# Editing a minibinder against an archaeal PEP-utilising enzyme mobile domain-containing protein

The binder covers a largely helical surface where isoleucine, leucine and methionine side chains sit among threonines, a histidine and charged residues. It belongs to an archaeal PEP-utilising enzyme mobile domain-containing protein, of which this sequence may be one domain.

Target: MKANKIIQSGMCVCPGTARGFIRFFRQNERYGKEDIVVMESWLTQQVMAAKGAGALLSKTGGLTSHASIIARELQIPAIVSVDIQSLEKSQEVIVEAEEEQITIL

Starting binder, 67 residues: DSDRERRIVEAIRRIIRRYIRSDDFNEEEFEREMEKLRRPNQRAYDRYARREGRRRRRRRRRRRRRR

Predicted structure:
């Protein structure tokens, strides 16, 4: 019997819920609603490039950053300052941004 | 005071939307325009950014009861 792992981490910068698969951010890739994009740096250019993603998770960042404001205008669920060490490529997760919770399925 | 904050909010959103929607408004121009707005209005700008983030955050208190 396998229990889902729950990561309670980070700060919600844009509310919403998304279910999808972990992908780590790379330049020149396109993302869709099935992608939960993980970033090591919370930068305006990266958030713009991840437009279309189901949700964004970032190791760094804060409520007042320009990247957070952009995420809100794009209406992409996002949590920043997340402990991303236990996230791995292709894991299926549920992101509940308002709960600041990531459930690994 | 309240009117000034409202005008700053509107300006921030205009600049952000321009960056999001325009092919000819790059990141360098975006950061320059934001700094022009923020520098003379730093306290109001920072208050807006904190308040906007807080209004969008909701935490369920049930998490504390699970333990």
């Amino acid at each position: 019997m396998k229990a889902n792992k729950i990561i309670q981490s980070g700060m919600c910068v844009c509310p919403g819920t998304a279910r999808g698969f972990i992908r780590f951010f790379r330049q020149n890739e396109r993302y869709g609603k099935e992608d939960i994009v993980v970033m090591e740096s919370w930068l305006t250019q990266q958030v713009m490039a991840a437009k279309g993603a189901g949700a964004l998770l970032s190791k760094t960042g804060g409520l007042t950053s320009h990247a957070s404001i952009i995420a809100r205008e794009l209406q992409i669920p996002a949590i920043v300052s997340v402990d991303i060490q236990s996230l791995e490529k292709s894991q299926e997760v549920i992101v509940e941004a308002e709960e600041e919770q990531i459930t690994i399925l | 005071d309240s009117d000034r904050e409202r005008r700053i909010v509107e300006a921030i959103r205009r600049i952000i939307r321009r960056y999001i929607r325009s092919d000819d408004f790059n990141e360098e121009e975006f950061e320059r325009e934001m700094e022009k707005l923020r520098r003379p209005n730093q306290r109001a700008y920072d208050r807006y950014a904190r308040r906007e983030g807080r209004r969008r955050r909701r935490r369920r208190r049930r998490r504390r009861r699970r333990r």

Binder helix 1 sets Ile16, Tyr19 and Ile20 against a hydrophobic patch formed by target Met48, Ile69, Ile70 and Leu74, while its Arg13 and Arg17 pair with target Glu73. Helix 2 runs past target Thr44, His66 and Thr64 toward Glu99. Every structure and effect on binding here is a computational call, not a measurement.

## Step 1: Arg13Tyr/Tyr19Gln/Glu31Thr

As modeled, Arg13Tyr/Tyr19Gln/Glu31Thr appears to impair binding. In the starting binder, Arg13 forms a salt bridge with target Glu73, Tyr19 covers target Met48 and Ile70, and Glu31 hydrogen-bonds to target His66. The variant cannot be placed reliably, and the edits' effects cannot be separated.

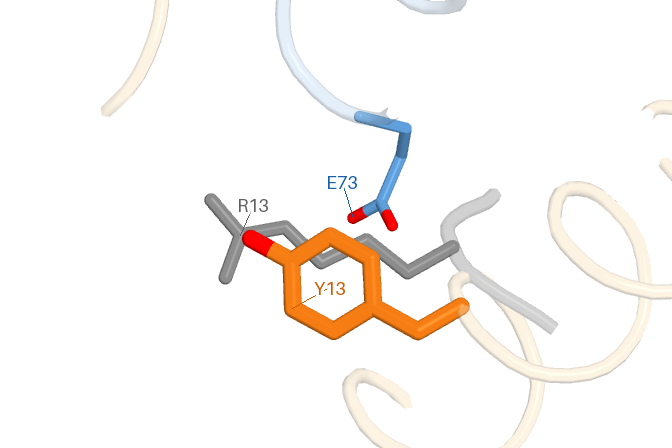
Arg13Tyr, with the old side chain gray, the new one orange and target Glu73 blue. Dashes in these pictures mark polar contacts in a single prediction; the text follows the consensus of the predictions, so the two can differ.

## Step 2: Arg63Ile

Arg63Ile versus the current lead: a tie in predicted binding. The helix 2 arginine only grazes target Glu99, and isoleucine finds no lasting partner, so little seems at stake. The starting design stays.

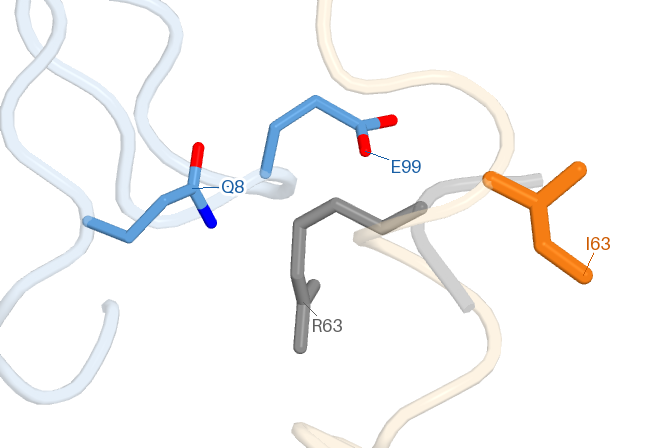
Arg63Ile with target Gln8 and Glu99.

## Step 3: Phe30Gln

The Phe30Gln variant is dropped, as it is predicted to bind worse. Binder Phe30 rests against target His66 and Ile70, whereas the variant's placement is uncertain. A flexible polar amide probably replaces the broad aromatic face poorly.

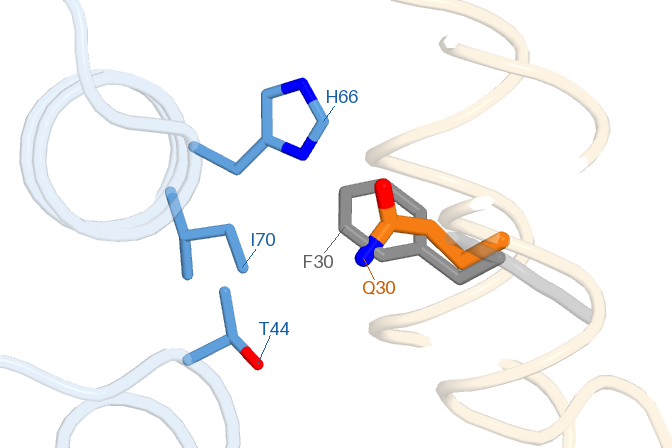
Phe30Gln with target Thr44, His66 and Ile70.

## Step 4: Arg38Ile/Pro40Arg/Ala49Gln

Modeled next, Arg38Ile/Pro40Arg/Ala49Gln appears to enhance binding and becomes the current lead. Binder Ile38 brushes target His66 where arginine had no steady partner, position 40 stays off the interface, and Gln49 meets target Thr64 as alanine did.

The binder also shifts. Its Glu52 and Arg56 gain packing against target Thr64 and Leu63 respectively, and its Arg60 gains a salt bridge to target Glu100. Target His66 loses the packing from binder Phe30 and the hydrogen bond from binder Glu31. Removing proline may steady helix 2, but no edit is isolated.

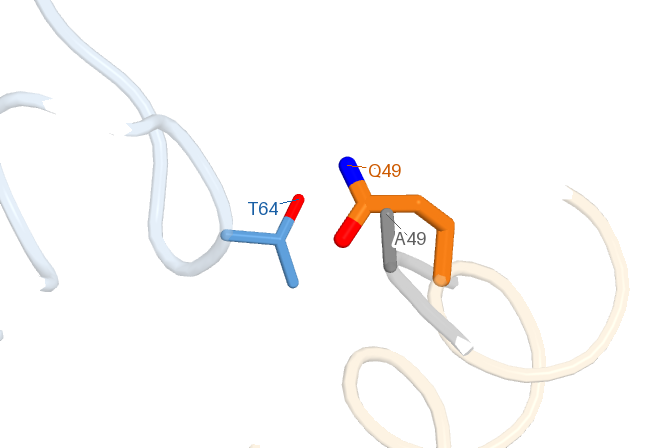
Ala49Gln with target Thr64, the old binder laid onto the new pose.

## Step 5: Met34Asn

Met34Asn versus the current lead: a large predicted advantage to the lead. Binder Met34 lies against target His66, and the variant has no dependable pose. Asparagine is plausibly too short and polar to cover the histidine ring.

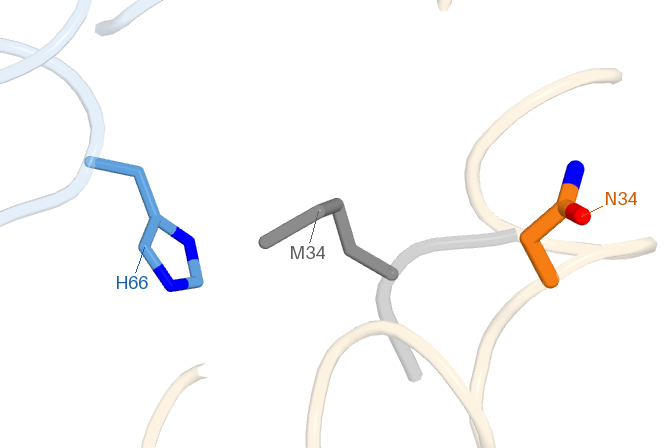
Met34Asn with target His66, the variant laid onto the earlier pose.

## Step 6: Tyr48His

The Tyr48His variant is set aside for weaker predicted binding. Binder Tyr48 lightly touches target Ile69, while histidine keeps no steady contact. A larger, more hydrophobic ring may suit this edge, though so faint a contact explains little.

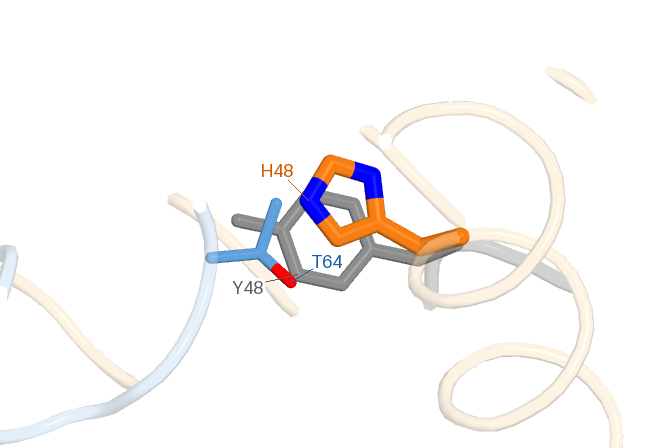
Tyr48His with target Thr64, the old binder laid onto the new pose.

## Step 7: Glu31Phe/Glu52Ser

In the model, Glu31Phe/Glu52Ser appears to impair binding severely. In the current lead, Glu31 hydrogen-bonds to target Thr44 and Glu52 leans on target Thr64. Phenylalanine cannot make that bond and serine has less reach, so either could matter, but the new contacts are unresolved.

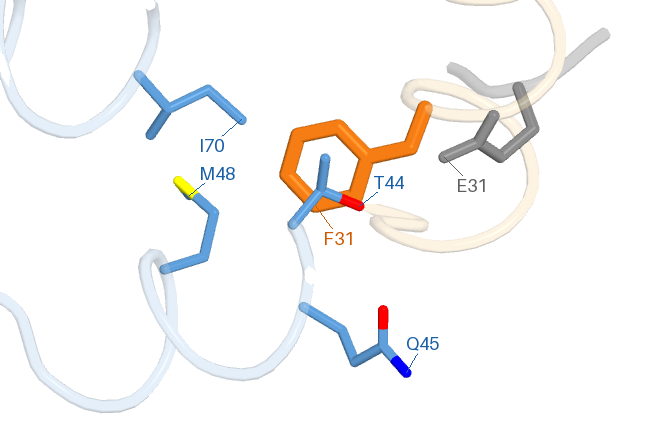
Glu31Phe on the earlier pose, with target Thr44, Gln45, Met48 and Ile70.

## Step 8: Ile12Pro/Phe30Ile

Ile12Pro/Phe30Ile versus the current lead: predicted binding strongly favors the lead. Binder Ile12 skims target Ile69, and binder Phe30 now sits against target Thr44. The variant finds no convincing placement, perhaps because proline disrupts helix 1, the aromatic ring is missing, or both.

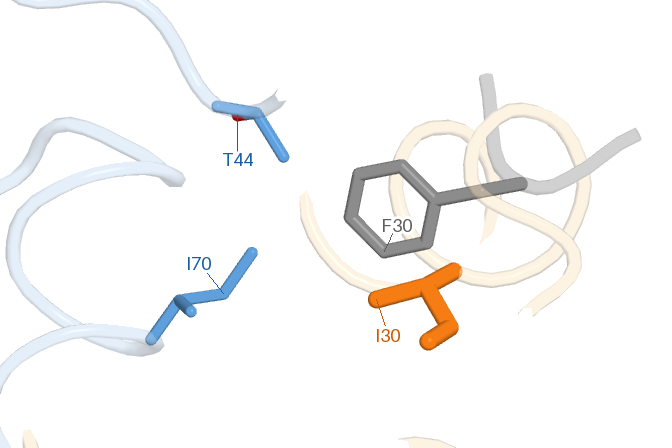
Phe30Ile with target Thr44 and Ile70.

## Step 9: Glu27Leu/Ile38Phe/Tyr45Pro

The Glu27Leu/Ile38Phe/Tyr45Pro variant is dropped, with far worse predicted binding. In the lead, Glu27 meets target Gln45, while Ile38 brushes target His66 and binder Tyr45 hydrogen-bonds to it. Proline removes the hydroxyl and may kink helix 2, though the pose is uncertain and the other edits may contribute.

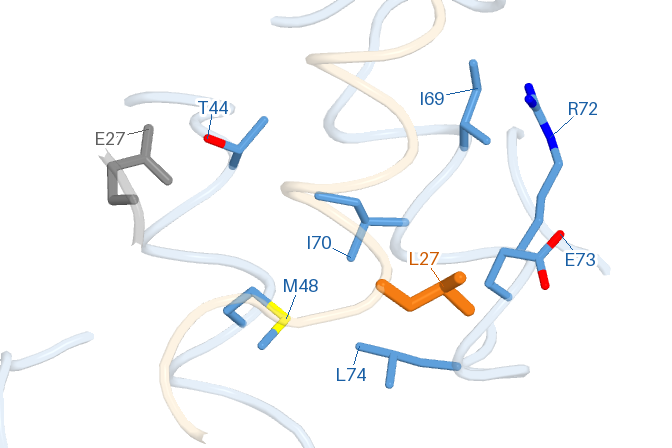
Glu27Leu on the earlier pose, with target residues including Thr44, Met48 and Ile70.

## Step 10: Ile20Val/Glu31Trp

Modeled together, Ile20Val/Glu31Trp appears to weaken binding greatly. Binder Ile20 nestles among target Met48, Ile70, Glu73 and Leu74. Valine may underfill that patch, while tryptophan replaces the carboxylate bonded to target Thr44. No trustworthy pose is available to distinguish these explanations.

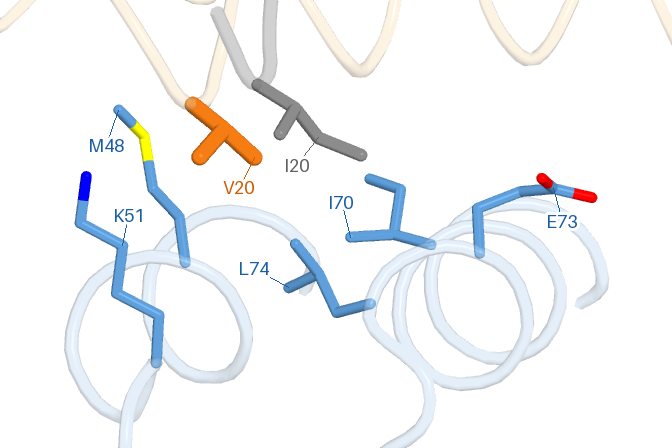
Ile20Val with target Met48, Lys51, Ile70, Glu73 and Leu74.

## Step 11: Arg13Lys/Arg56Lys/Arg64Gln

Arg13Lys/Arg56Lys/Arg64Gln versus the current lead: advantage to the lead in computed binding. Binder Arg13 and Arg64 form salt bridges with target Glu73 and Glu100 respectively. Binder Arg56 lies along target Leu63, despite the like charge of target Arg72 nearby. Losing charge at 64 or reach at 56 could matter, but the variant's contacts are undetermined.

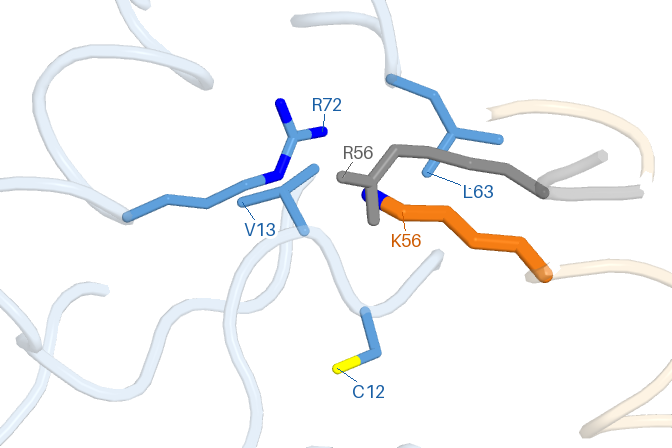
Arg56Lys with target Cys12, Val13, Leu63 and Arg72.

## Step 12: Glu31Asn/Arg63Lys

The Glu31Asn/Arg63Lys variant is discarded, as it is expected to bind far worse. In the current lead, Arg63 rests on target Glu98, hydrogen-bonds to its backbone and pairs with target Glu100. Lysine may not reproduce that network, and asparagine may fall short of target Thr44. No reliable pose confirms either idea.

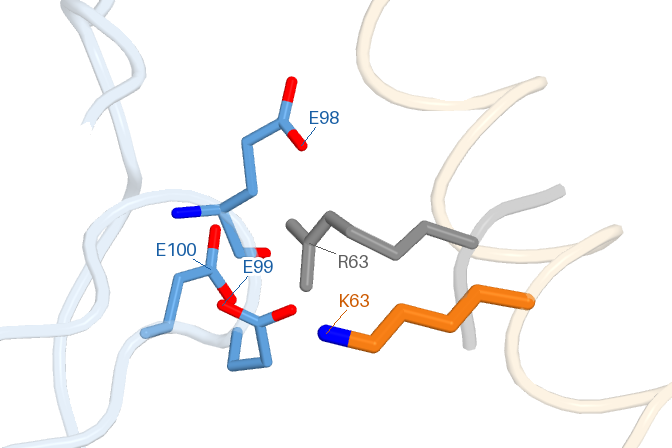
Arg63Lys on the earlier pose, with target Glu98, Glu99 and Glu100.

## Step 13: Phe30Tyr

The edit modeled here is Phe30Tyr, which appears to enhance binding and enters the current lead. Both rings sit against target Thr44, so the contacts do not explain the gain. Tyrosine preserves the aromatic face, and its hydroxyl may suit these partly polar surroundings.

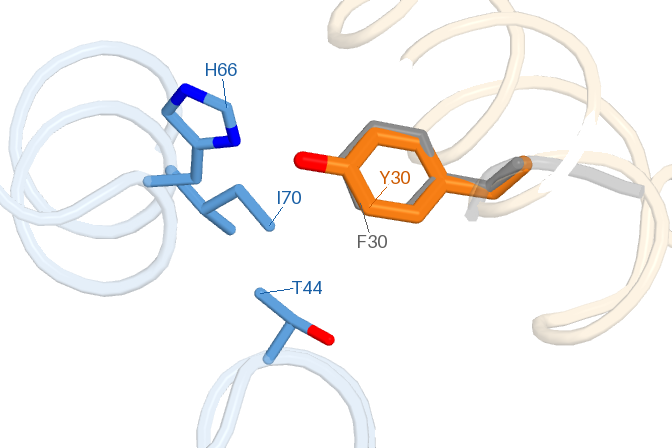
Phe30Tyr with target Thr44, His66 and Ile70.

## Step 14: Ser22Gly/Gln49Ala/Gly53Tyr

Ser22Gly/Gln49Ala/Gly53Tyr versus the current lead: a wide predicted margin for the lead. Binder Ser22 occupies a loop without steady target contact, while Gln49 and Gly53 just reach target Thr64. The variant's placement is unclear. Tyrosine might crowd that threonine, alanine loses an amide, and glycine could loosen the loop.

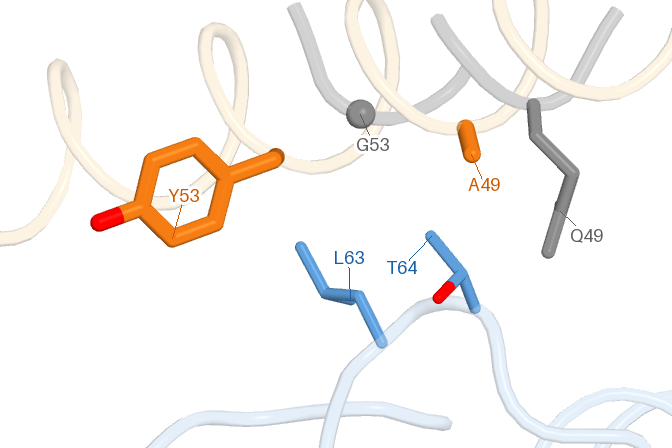
Gly53Tyr and Gln49Ala with target Leu63 and Thr64.

## Step 15: Arg13Lys/Tyr48Trp

The Arg13Lys/Tyr48Trp variant is a keeper, predicted to bind better, and becomes the current lead. Binder position 13 trades its salt bridge with target Glu73 for a glancing contact. Binder Trp48 grazes target Thr64 as well as Ile69, which tyrosine already reached. The broader ring may help, but it is not tested alone.

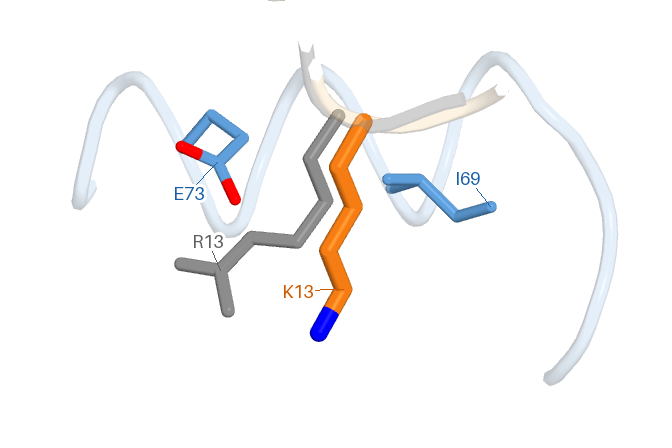
Arg13Lys with target Ile69 and Glu73.

## Step 16: Lys13Arg/Glu27Ala/Arg62Pro

As modeled, Lys13Arg/Glu27Ala/Arg62Pro appears to impair binding sharply. Binder Arg13 regains its salt bridge to target Glu73, Ala27 still meets target Gln45, and position 62 remains unengaged. Elsewhere, binder Phe25 picks up target Met48, but binder Tyr19 leaves target Met48 and Ile70, and binder Arg60 leaves target Met11. Proline in helix 2 or the shorter side chain at 27 may disturb the fit.

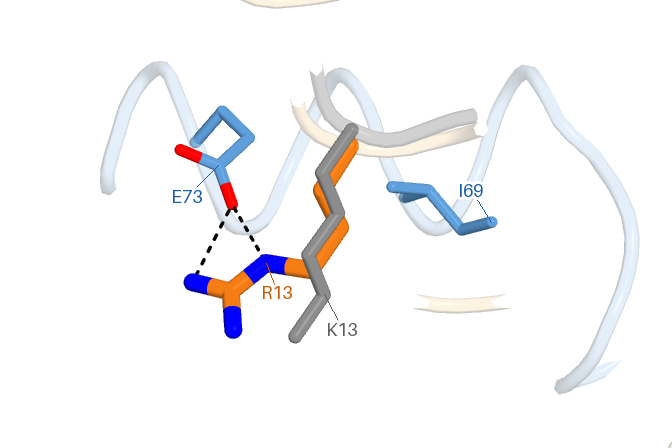
Lys13Arg with target Ile69 and Glu73.

## Step 17: Lys13Arg

Lys13Arg versus the current lead: a predicted tie, so lysine stays. The salt bridge to target Glu73 returns, while binder Arg67 loses a hydrogen bond to the backbone of target Glu99. This suggests that Tyr48Trp drives the gain in step 15, and that Glu27Ala, Arg62Pro or both drive the loss in step 16.

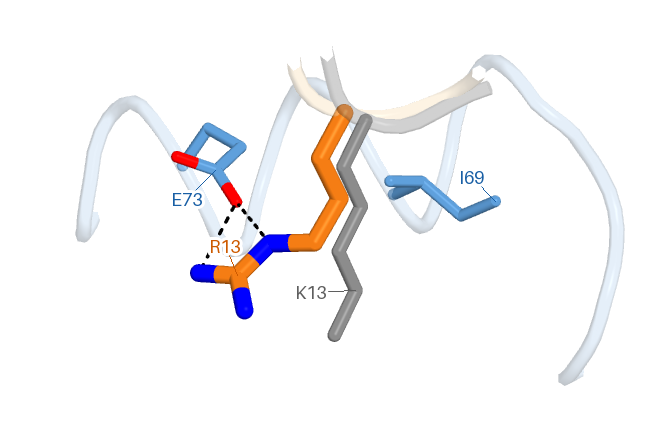
Lys13Arg alongside target Ile69 and Glu73.

## The best design and what the target wants

The best design comes from step 15 and carries Arg13Lys/Phe30Tyr/Arg38Ile/Pro40Arg/Tyr48Trp/Ala49Gln. It is predicted to bind far better than the starting design, with moderate confidence in its interface.

Final binder: DSDRERRIVEAIKRIIRRYIRSDDFNEEEYEREMEKLIRRNQRAYDRWQRREGRRRRRRRRRRRRRR

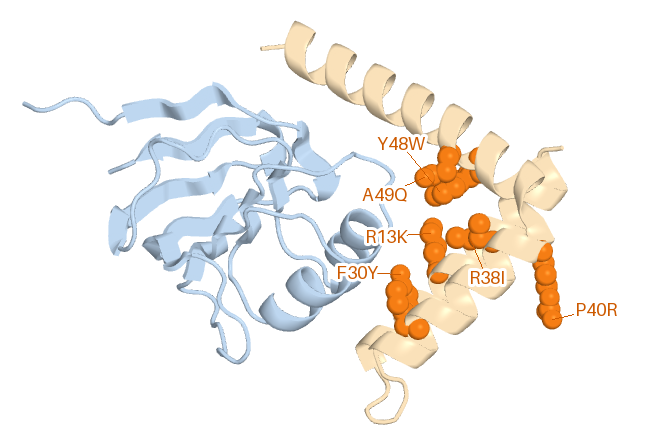
The final complex, with the target pale blue, the binder pale orange and side chains that differ from the start as orange spheres.

On helix 1, the favored model has hydrophobic Ile16, Tyr19 and Ile20 covering the patch around target Ile70, with binder Arg17 pairing with target Glu73. Binder position 13 accepts lysine or arginine.

On helix 2, single edits favor tyrosine at 30 against target Thr44, methionine over asparagine at 34 against target His66, and tyrosine over histidine at 48, where tryptophan seems better still. Support is less direct for glutamates at binder positions 27, 31 and 52, and for hydrogen bonds from binder Tyr45 and Gln49 to target His66 and Thr64 respectively. The same holds for binder Arg56 on target Leu63, and for the C-terminal arginines facing the target's acidic Glu98 to Glu100 stretch.

The predictions disfavor polar amides at binder positions 30 and 34. Every variant that replaces binder Glu31 or puts proline into a helix also fares worse, although those edits always come with others.